# Mutating a minibinder against a Nocardiopsis NUDIX hydrolase

The target is a NUDIX hydrolase, or possibly one domain of it, from an unclassified Nocardiopsis.

Target sequence: MSDPVIDLCVVLFREDGWVLLGERQNTGFQDGRYAIPGGGLEPGESVAQGAARELYEEVGVTVDPDTLHCAHVTHHRAPNGRTRIGFFFTAPEWEGTPVNREPHLCARLAWKDPDDLPENTIPFAADVIARIRAGERFSAHGWD

Its site centers on strands bearing the largely nonpolar I6, C70, V73, I85, F87, F89 and F138, alongside polar H75 and T83. Loops contribute D3, P4, L41, E45, R137 and W143, and a helix adds V47.

The binder is a 66-residue miniprotein that meets this surface with two helices and the loop between them.

Starting sequence: NEEAERRREQARPMAQDLVRVMKRYKDNPDLFQYALDIFKEPANEAYGITSEEDARRLLADFARQQ

Predicted complex (target, then binder):
Amino acid sequence: MSDPVIDLCVVLFREDGWVLLGERQNTGFQDGRYAIPGGGLEPGESVAQGAARELYEEVGVTVDPDTLHCAHVTHHRAPNGRTRIGFFFTAPEWEGTPVNREPHLCARLAWKDPDDLPENTIPFAADVIARIRAGERFSAHGWD
Amino acid sequence: NEEAERRREQARPMAQDLVRVMKRYKDNPDLFQYALDIFKEPANEAYGITSEEDARRLLADFARQQ
């Protein structure tokens, strides 16, 4: 069984409740679909530090890692047996205006209504957003 | 009861995988704390563990087998 991957995301909710998504391109996986921006844990950082780092690298906004709230954790097993632990933080506030800092891998950033997400939203991302809004703290995927 | 046993059987591979994660990332202390939070939350009964004491025991036992 291969090593699990740790995914780190900050899910930005605008004051009106809309959520920030990014449309993937040129990644080789789920391209053309909206996802929650995020990336992998790197050596030497906490999960909150890594989430803040990925947010800045991809979206260009700054948050203090100590203010992040870990809203949801996922434990996912893909059909090939590879597992992932996803940490999804929310932030009470951030500095800056979102900007697409990785245009070669993200076609656009967009605010979307979580009650009416685009049909090309990755189903896993839509599920996580719904669970966060419902106050659920954990979900398991692919283990049944 | 059979339903409870079925849930434990389903939970065992998940719990083993989480312990493997903890061993792989043992130098990341906040990851360890999140794993404890997952194990002790009632809503996370998917791991078949319902108390913080049981969660700490499971993680400690697997960590010692490394």

Every complex described here is a computed model, and every binding outcome is a prediction drawn from such models, not a measurement. Each variant is made from the best design so far and compared with it. Mutations always refer to the binder.

## Variant 1: Y34I and E41L

On the binder's second helix, Y34 lies against target V47, C70, F87 and F89, while E41 only grazes target R137. Both become branched, nonpolar residues.

The pair is predicted to diminish binding greatly and is dropped. No reliable pose emerges, so contacts cannot explain the loss or assign it to either mutation.

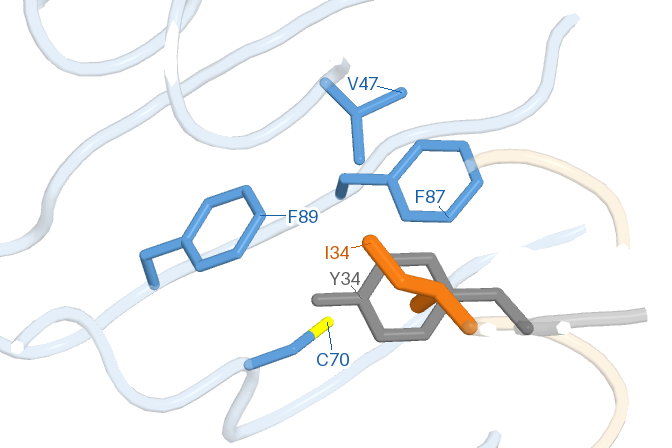
Y34I beside target V47, C70, F87 and F89, with the old side chain gray, the new one orange and target residues blue. Only one of the repeated predictions is pictured each time, with dashes for its possible hydrogen bonds; a bond that most other predictions lack is treated as absent in the text.

## Variant 2: N28L

Binder N28, in the loop between the helices, hydrogen-bonds to the backbone of target E45.

The calculation disfavors leucine, so asparagine stays. The variant's placement is uncertain, but a leucine side chain cannot form hydrogen bonds, and losing this polar link is a plausible cost.

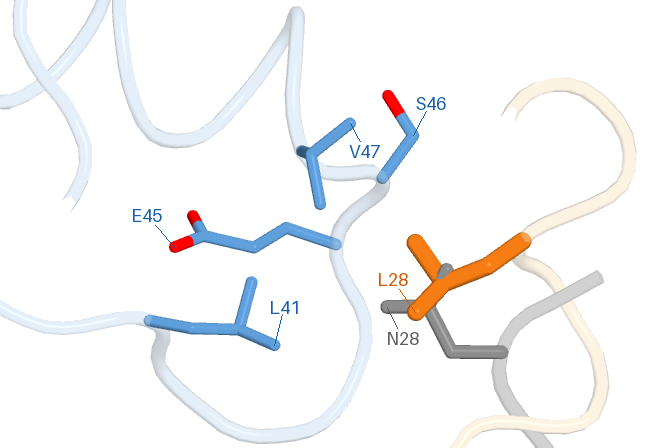
N28L with target L41, E45, S46 and V47.

## Variant 3: I38E and E41D

In the second helix, binder I38 rests on target V73 and F138, and binder E41 brushes target R137. One mutation introduces a charge, and the other shortens an acidic side chain.

Together they are predicted to be very harmful, and neither is kept. The model gives no dependable arrangement. A carboxylate would probably be costly to bury against valine and phenylalanine, though E41D may also contribute.

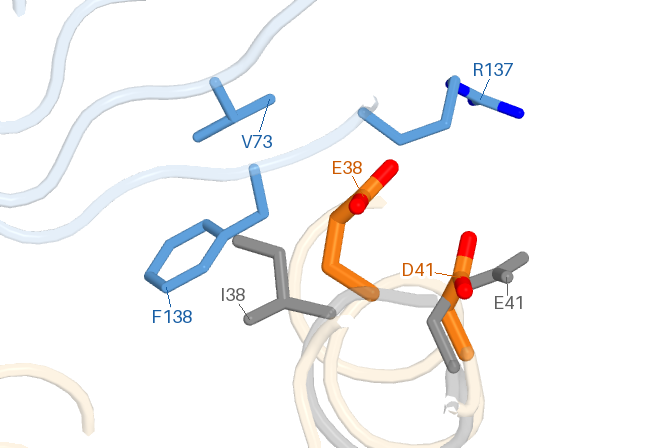
I38E and E41D near target V73, R137 and F138.

## Variant 4: M14Q and D17S

On the first helix, binder M14 touches target A140 and W143. Binder D17 hydrogen-bonds to target H75 and T83 and also lies against both and W143.

This variant is strongly disfavored by the calculation and is set aside. Its contacts are unresolved. Serine may be too short to reproduce aspartate's bonds, and glutamine may be too polar to replace methionine, but the effects cannot be separated.

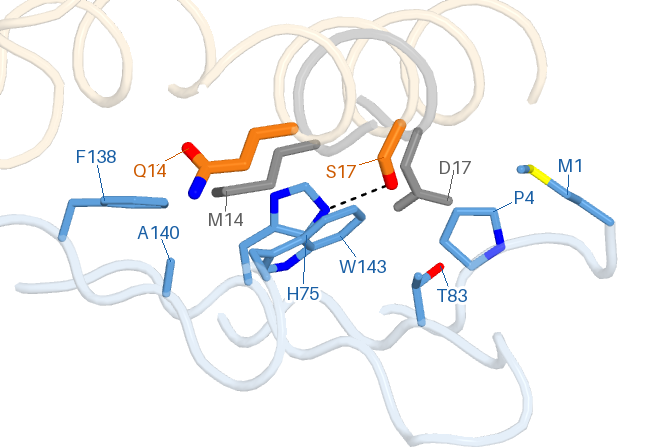
M14Q and D17S among target residues including H75, T83, A140 and W143.

## Variant 5: R24F and Y34F

Binder R24, on the first helix, forms a salt bridge with target D3, while binder Y34 occupies the patch around target F87 and F89.

Placing phenylalanine at both positions is predicted to diminish binding sharply, so the starting design remains. There is no trustworthy pose to inspect. The variant gives up both arginine's charge and tyrosine's hydroxyl, and either loss could matter.

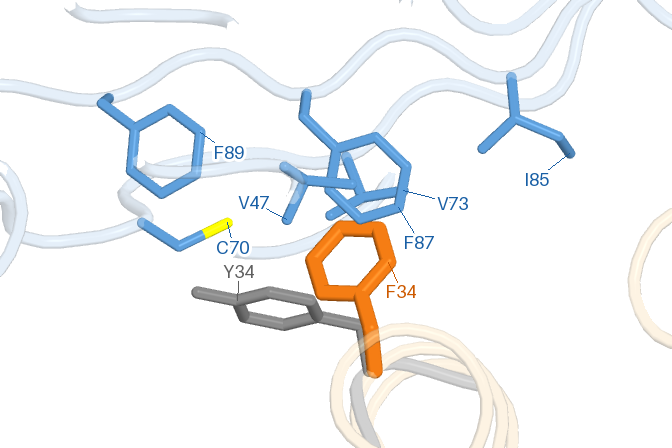
Y34F laid onto the earlier design's pose, near target V47, C70, F87 and F89.

## Variant 6: L18D and Y34F

Binder L18, on the first helix, makes only glancing contact with target H75 and I85. It becomes aspartate, while binder Y34, against target F87 and F89, again loses its hydroxyl.

The calculation strongly disfavors the combination, which is discarded without yielding a clear pose. A charge at position 18 might disturb the binder's own packing. Since Y34F again has a partner mutation, its individual effect is unknown.

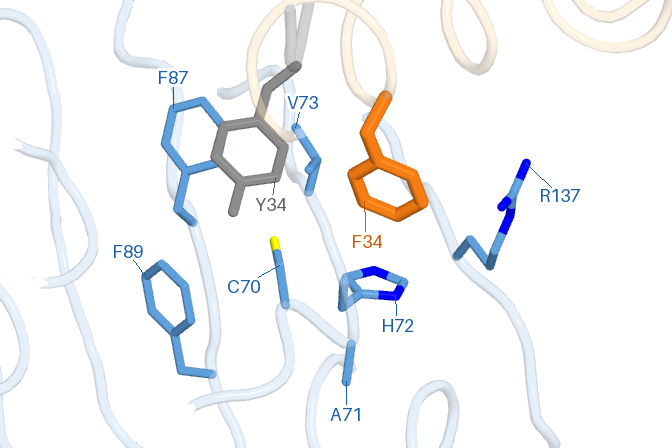
Y34F with target residues including C70, V73, F87 and F89.

## Variant 7: L18H and E41R

Both binder positions touch the target lightly, L18 at target H75 and I85, and E41 at target R137.

The mutations are predicted to be highly harmful and are not retained. With no settled pose, any explanation is tentative. Histidine may be too polar for leucine's surroundings, or the new arginine may repel target R137.

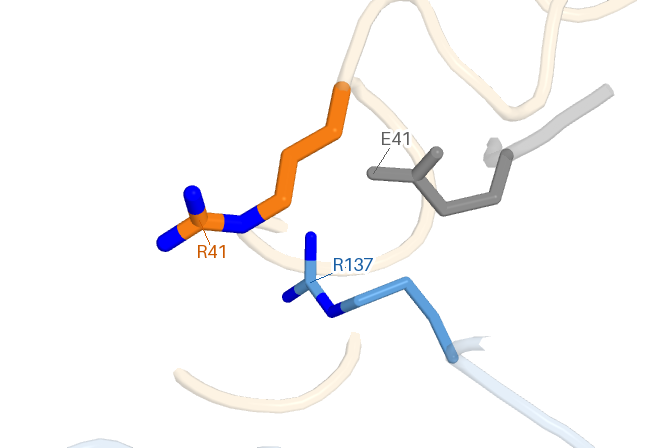
E41R laid onto the earlier design's pose, beside target R137.

## Variant 8: D17T

Binder D17, the hydrogen-bond partner of target H75 and T83, now changes alone.

Threonine is predicted to diminish binding, and aspartate is kept. The new contacts cannot be read reliably. A neutral hydroxyl probably substitutes poorly for a carboxylate, whose two oxygens can accept bonds from separate partners.

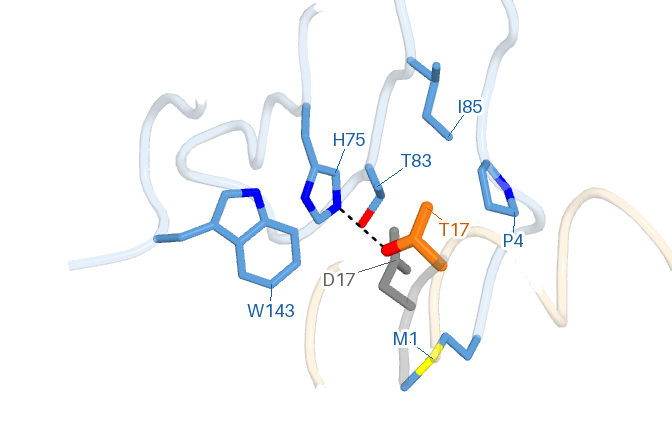
D17T near target P4, H75, T83 and W143.

## Variant 9: L31E

Early in the second helix, binder L31 nestles against target I6 and F87.

Glutamate is heavily disfavored by the calculation and is not adopted. Although the model cannot place this variant with confidence, the chemistry suggests a reason. A charged group must shed water to enter this spot, and the nonpolar neighbors offer little in return.

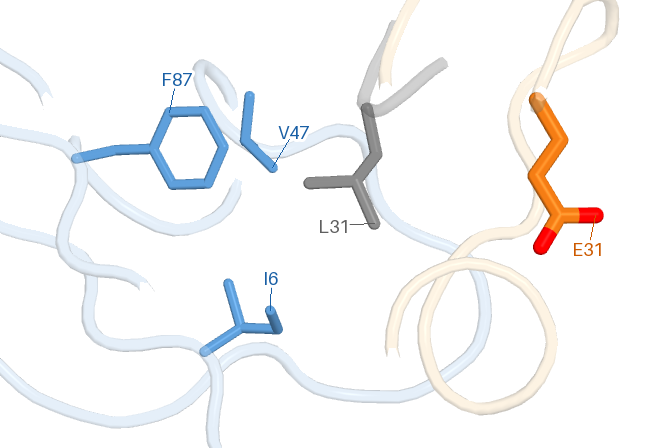
L31E laid onto the earlier design's pose, with target I6, V47 and F87.

## Variant 10: Y25D

At the end of the first helix, binder Y25 contacts target I6 and L41 and hydrogen-bonds to the backbone of target P4.

The mutation is predicted to be very harmful, so tyrosine stays. No convincing pose results. Aspartate is much shorter and has no ring, so it probably cannot cover the same nonpolar surface.

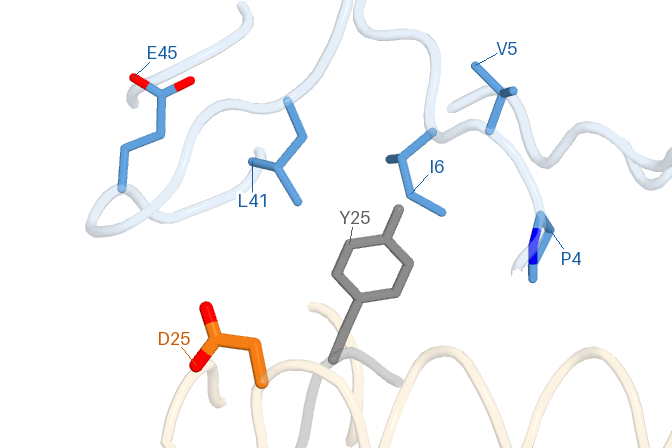
Y25D beside target P4, I6 and L41.

## Variant 11: Y34D

This time binder Y34 alone is replaced, putting aspartate where the ring meets target V47, C70, F87 and F89.

The change is predicted to diminish binding severely, leaving the starting design as the best so far. The bound arrangement is uncertain, but a small, charged side chain is likely a poor match for this hydrophobic patch.

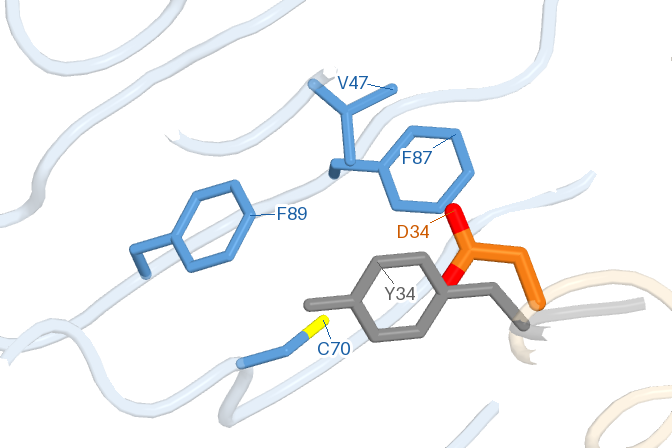
Y34D laid onto the earlier design's pose, among target V47, C70, F87 and F89.

## Variant 12: P42L

Binder P42 sits in the second helix and has no consistent contact with the target.

Leucine is predicted to boost binding greatly, and this variant becomes the best design so far.

The new L42 lies against target F138, and contacts change elsewhere too. Binder M14 trades target W143 for V73, and binder D30 gains a hydrogen bond to the backbone of target A48. Binder D17 gains target P4 and stops packing against T83 and W143, while keeping its hydrogen bonds. Added nonpolar contact probably helps. Replacing proline also restores a backbone NH, which may steady the helix.

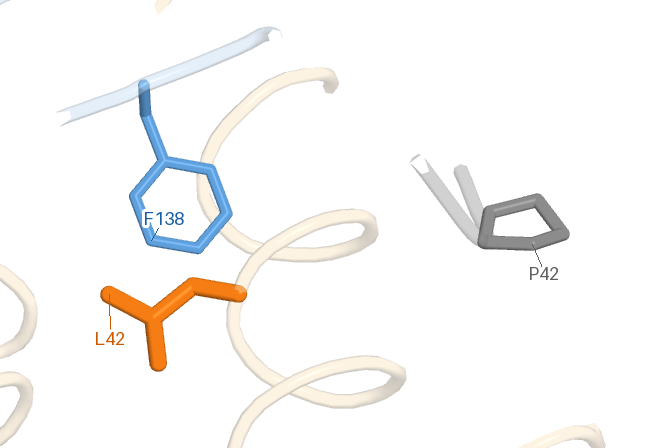
P42L beside target F138, with the old binder laid onto the new pose.

## Variant 13: D17G and A35K

In the design carrying P42L, binder D17 touches target P4 and H75 and hydrogen-bonds to H75 and T83. Binder A35, on the second helix, just reaches target F87.

The calculation strongly disfavors this pair, and it is dropped. No pose is well defined. Glycine removes the bonding side chain and may loosen the helix, while lysine may crowd a nonpolar region. Either could account for the result.

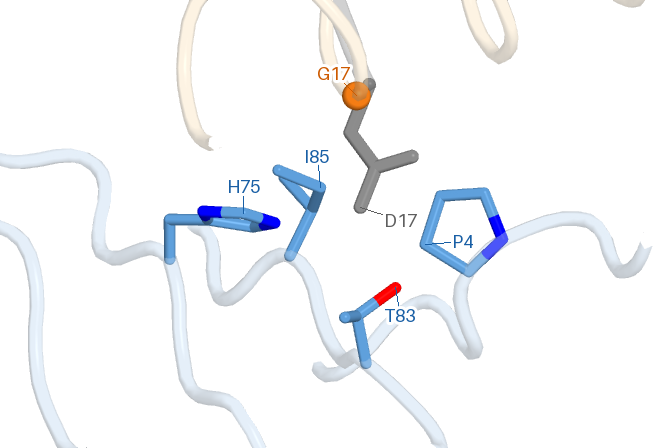
D17G laid onto the earlier design's pose, with target P4, H75, T83 and I85.

## Variant 14: M14V

Binder M14 now reaches from the first helix to target V73, H75 and F138.

Valine is predicted to be harmful, so methionine remains. V14 still touches target H75 and F138 but misses V73. Binder I38 also loses target R137, and binder E41 and L42 both lose target F138. Methionine's length and flexibility may help the two helices settle together on this surface.

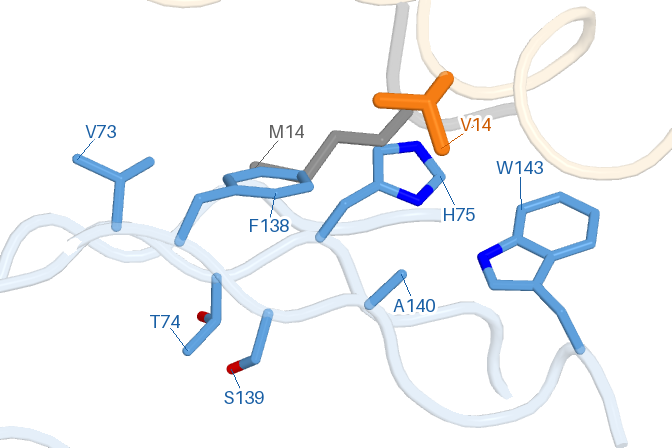
M14V among target residues including V73, H75 and F138.

## Variant 15: L31N and E41I

In the best design so far, binder L31 contacts target V47 and F87, and binder E41 leans on target R137 and F138.

These mutations are predicted to diminish binding substantially and are not carried forward.

N31 hydrogen-bonds to the backbone of target E45 and V47 and touches S46, while I41 keeps only target R137. The binder shifts, losing the bonds from its D17 to target T83 and from its N28 to target E45, as well as the contact of its Y25 with target I6. The new bonds apparently fail to repay those losses, although neither mutation is tested alone.

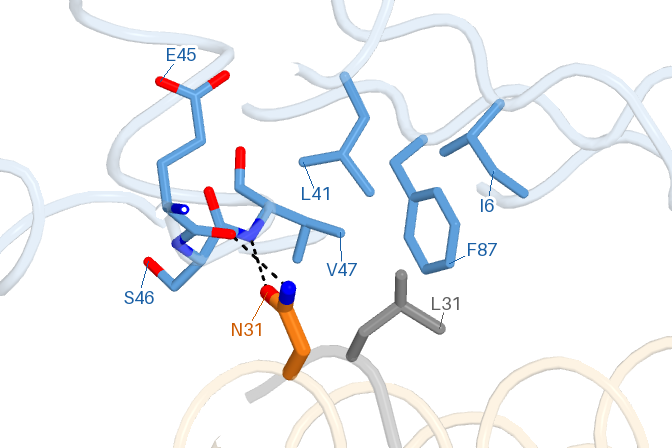
L31N near target E45, S46, V47 and F87.

## Variant 16: A4E and Y34I

Binder A4, early in the first helix, makes no lasting target contact. Binder Y34 still sits against target V47, C70, F87 and F89.

The pair is favored by the calculation, and both mutations join P42L in the best design so far.

I34 retains target C70, F87 and F89 but gives up V47, and E4 has no steady partner on the target. Isoleucine may fit the patch more comfortably, or glutamate may help through helix stability or overall charge. Y34I also appears in the strongly disfavored variant 1, alongside E41L and without P42L, so the accompanying residues seem to matter.

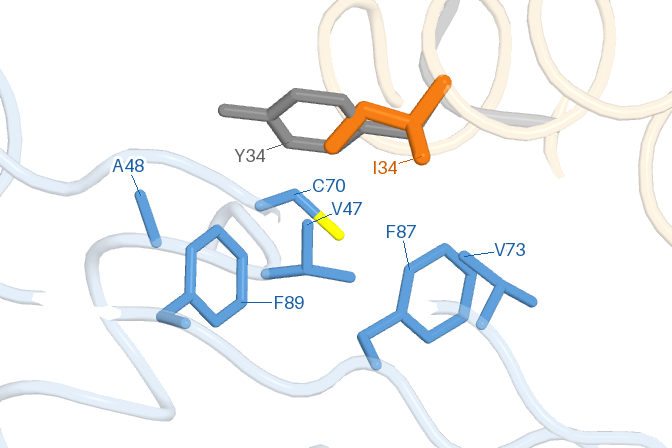
Y34I with target V47, C70, F87 and F89 among its neighbors.

## Variant 17: E41Y

In the updated design, binder E41 rests against target F138.

Tyrosine is predicted to be harmful, and glutamate is retained. Y41 touches both target R137 and F138, but binder M14 loses target V73 and binder V21 loses target I6. Accommodating the ring may pull the first helix from its preferred position, outweighing the local gain.

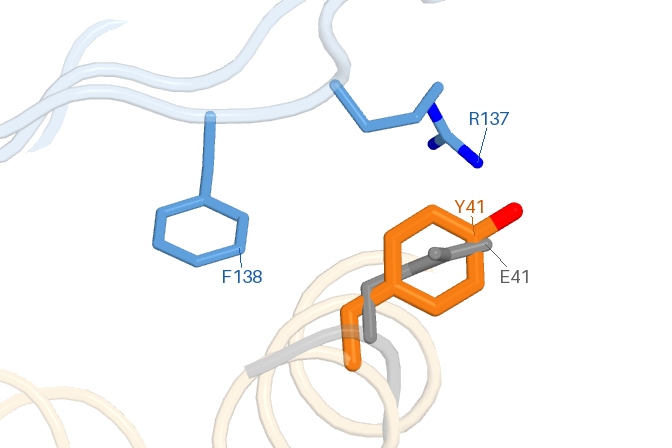
E41Y beside target R137 and F138.

## Variant 18: I34V and I38L

Binder I34 meets target C70, F87 and F89. One helical turn along, binder I38 meets target V73, R137 and F138. Both replacements remain nonpolar.

The calculation disfavors them by a wide margin, so both isoleucines stay. V34 keeps only target F87, and L38 keeps target V73 and F138. Binder V21 loses target I6, and binder D30 loses its packing and backbone hydrogen bond with target V47. Size and branching seem important here, though the share of each mutation is unknown.

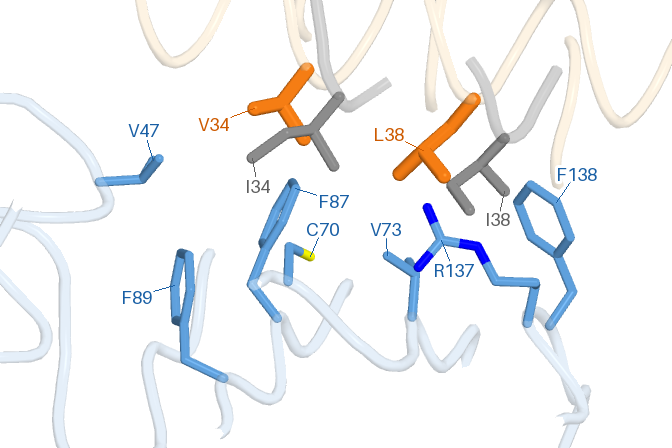
I34V and I38L with target C70, V73, F87, F89, R137 and F138.

## Variant 19: R20L

Binder R20, on the first helix, lies along M1, D3 and P4 at the target's N-terminus.

Leucine is predicted to be harmless but offers no clear gain, so arginine stays. L20 touches only target P4, which suggests that the charge and the other contacts at this position contribute little.

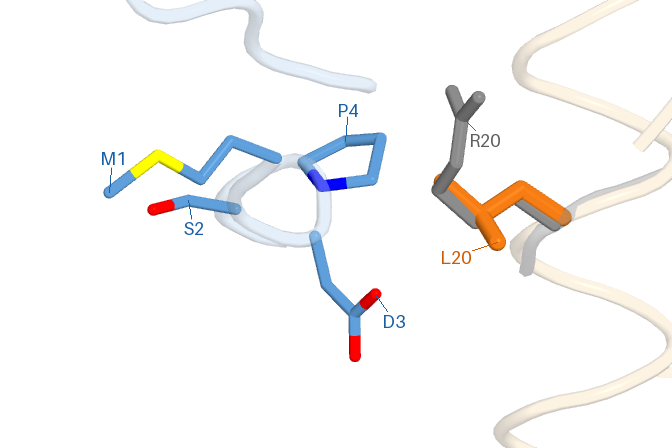
R20L near target M1, S2, D3 and P4.

## The resulting design

The best design overall comes from variant 16 and carries A4E, Y34I and P42L. The calculation strongly favors it over the starting design and models its interface with confidence.

Final sequence: NEEEERRREQARPMAQDLVRVMKRYKDNPDLFQIALDIFKELANEAYGITSEEDARRLLADFARQQ

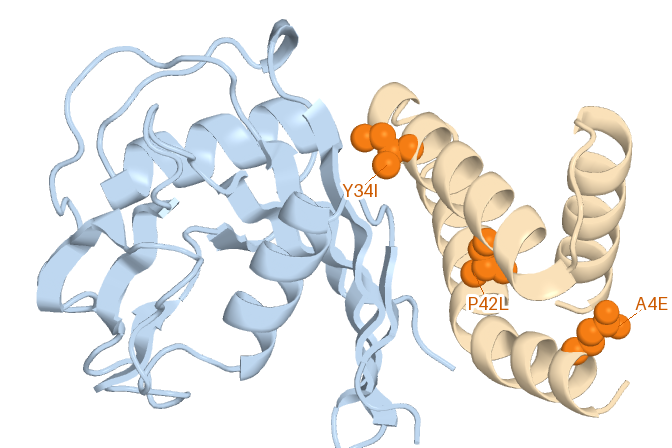
The whole final complex, with the target pale blue, the binder pale orange and the side chains changed by A4E, Y34I and P42L as orange spheres.

## What this target wants from a binder

The predictions favor a nonpolar stripe along the binder's second helix. L31 covers target V47 and F87, I34 covers target C70, F87 and F89, I38 covers target V73 and F138, and L42 extends the contact with target F138. Leucine in place of proline at 42 is the only predicted gain traced to a single mutation. Position 34 accommodates tyrosine or, in a suitable background, isoleucine.

On the first helix, the predictions favor a long, flexible methionine at 14 and tyrosine at 25, the latter against target I6 and L41. Polar contacts complete the fit, with aspartate at 17 bonding to target H75 and T83, and the loop's asparagine at 28 bonding to the backbone of target E45. Binder R24 and D30 also make polar contacts, though their individual value is untested, and position 20 tolerates leucine.

The calculation argues against acidic residues at binder positions 25, 31 and 34, and against tyrosine at 41. Paired mutations suggest similar caution about charge at 38, polar residues at 18, and reshaping both isoleucines at once. A new local contact is no assurance of better predicted binding when contacts elsewhere are lost to make it.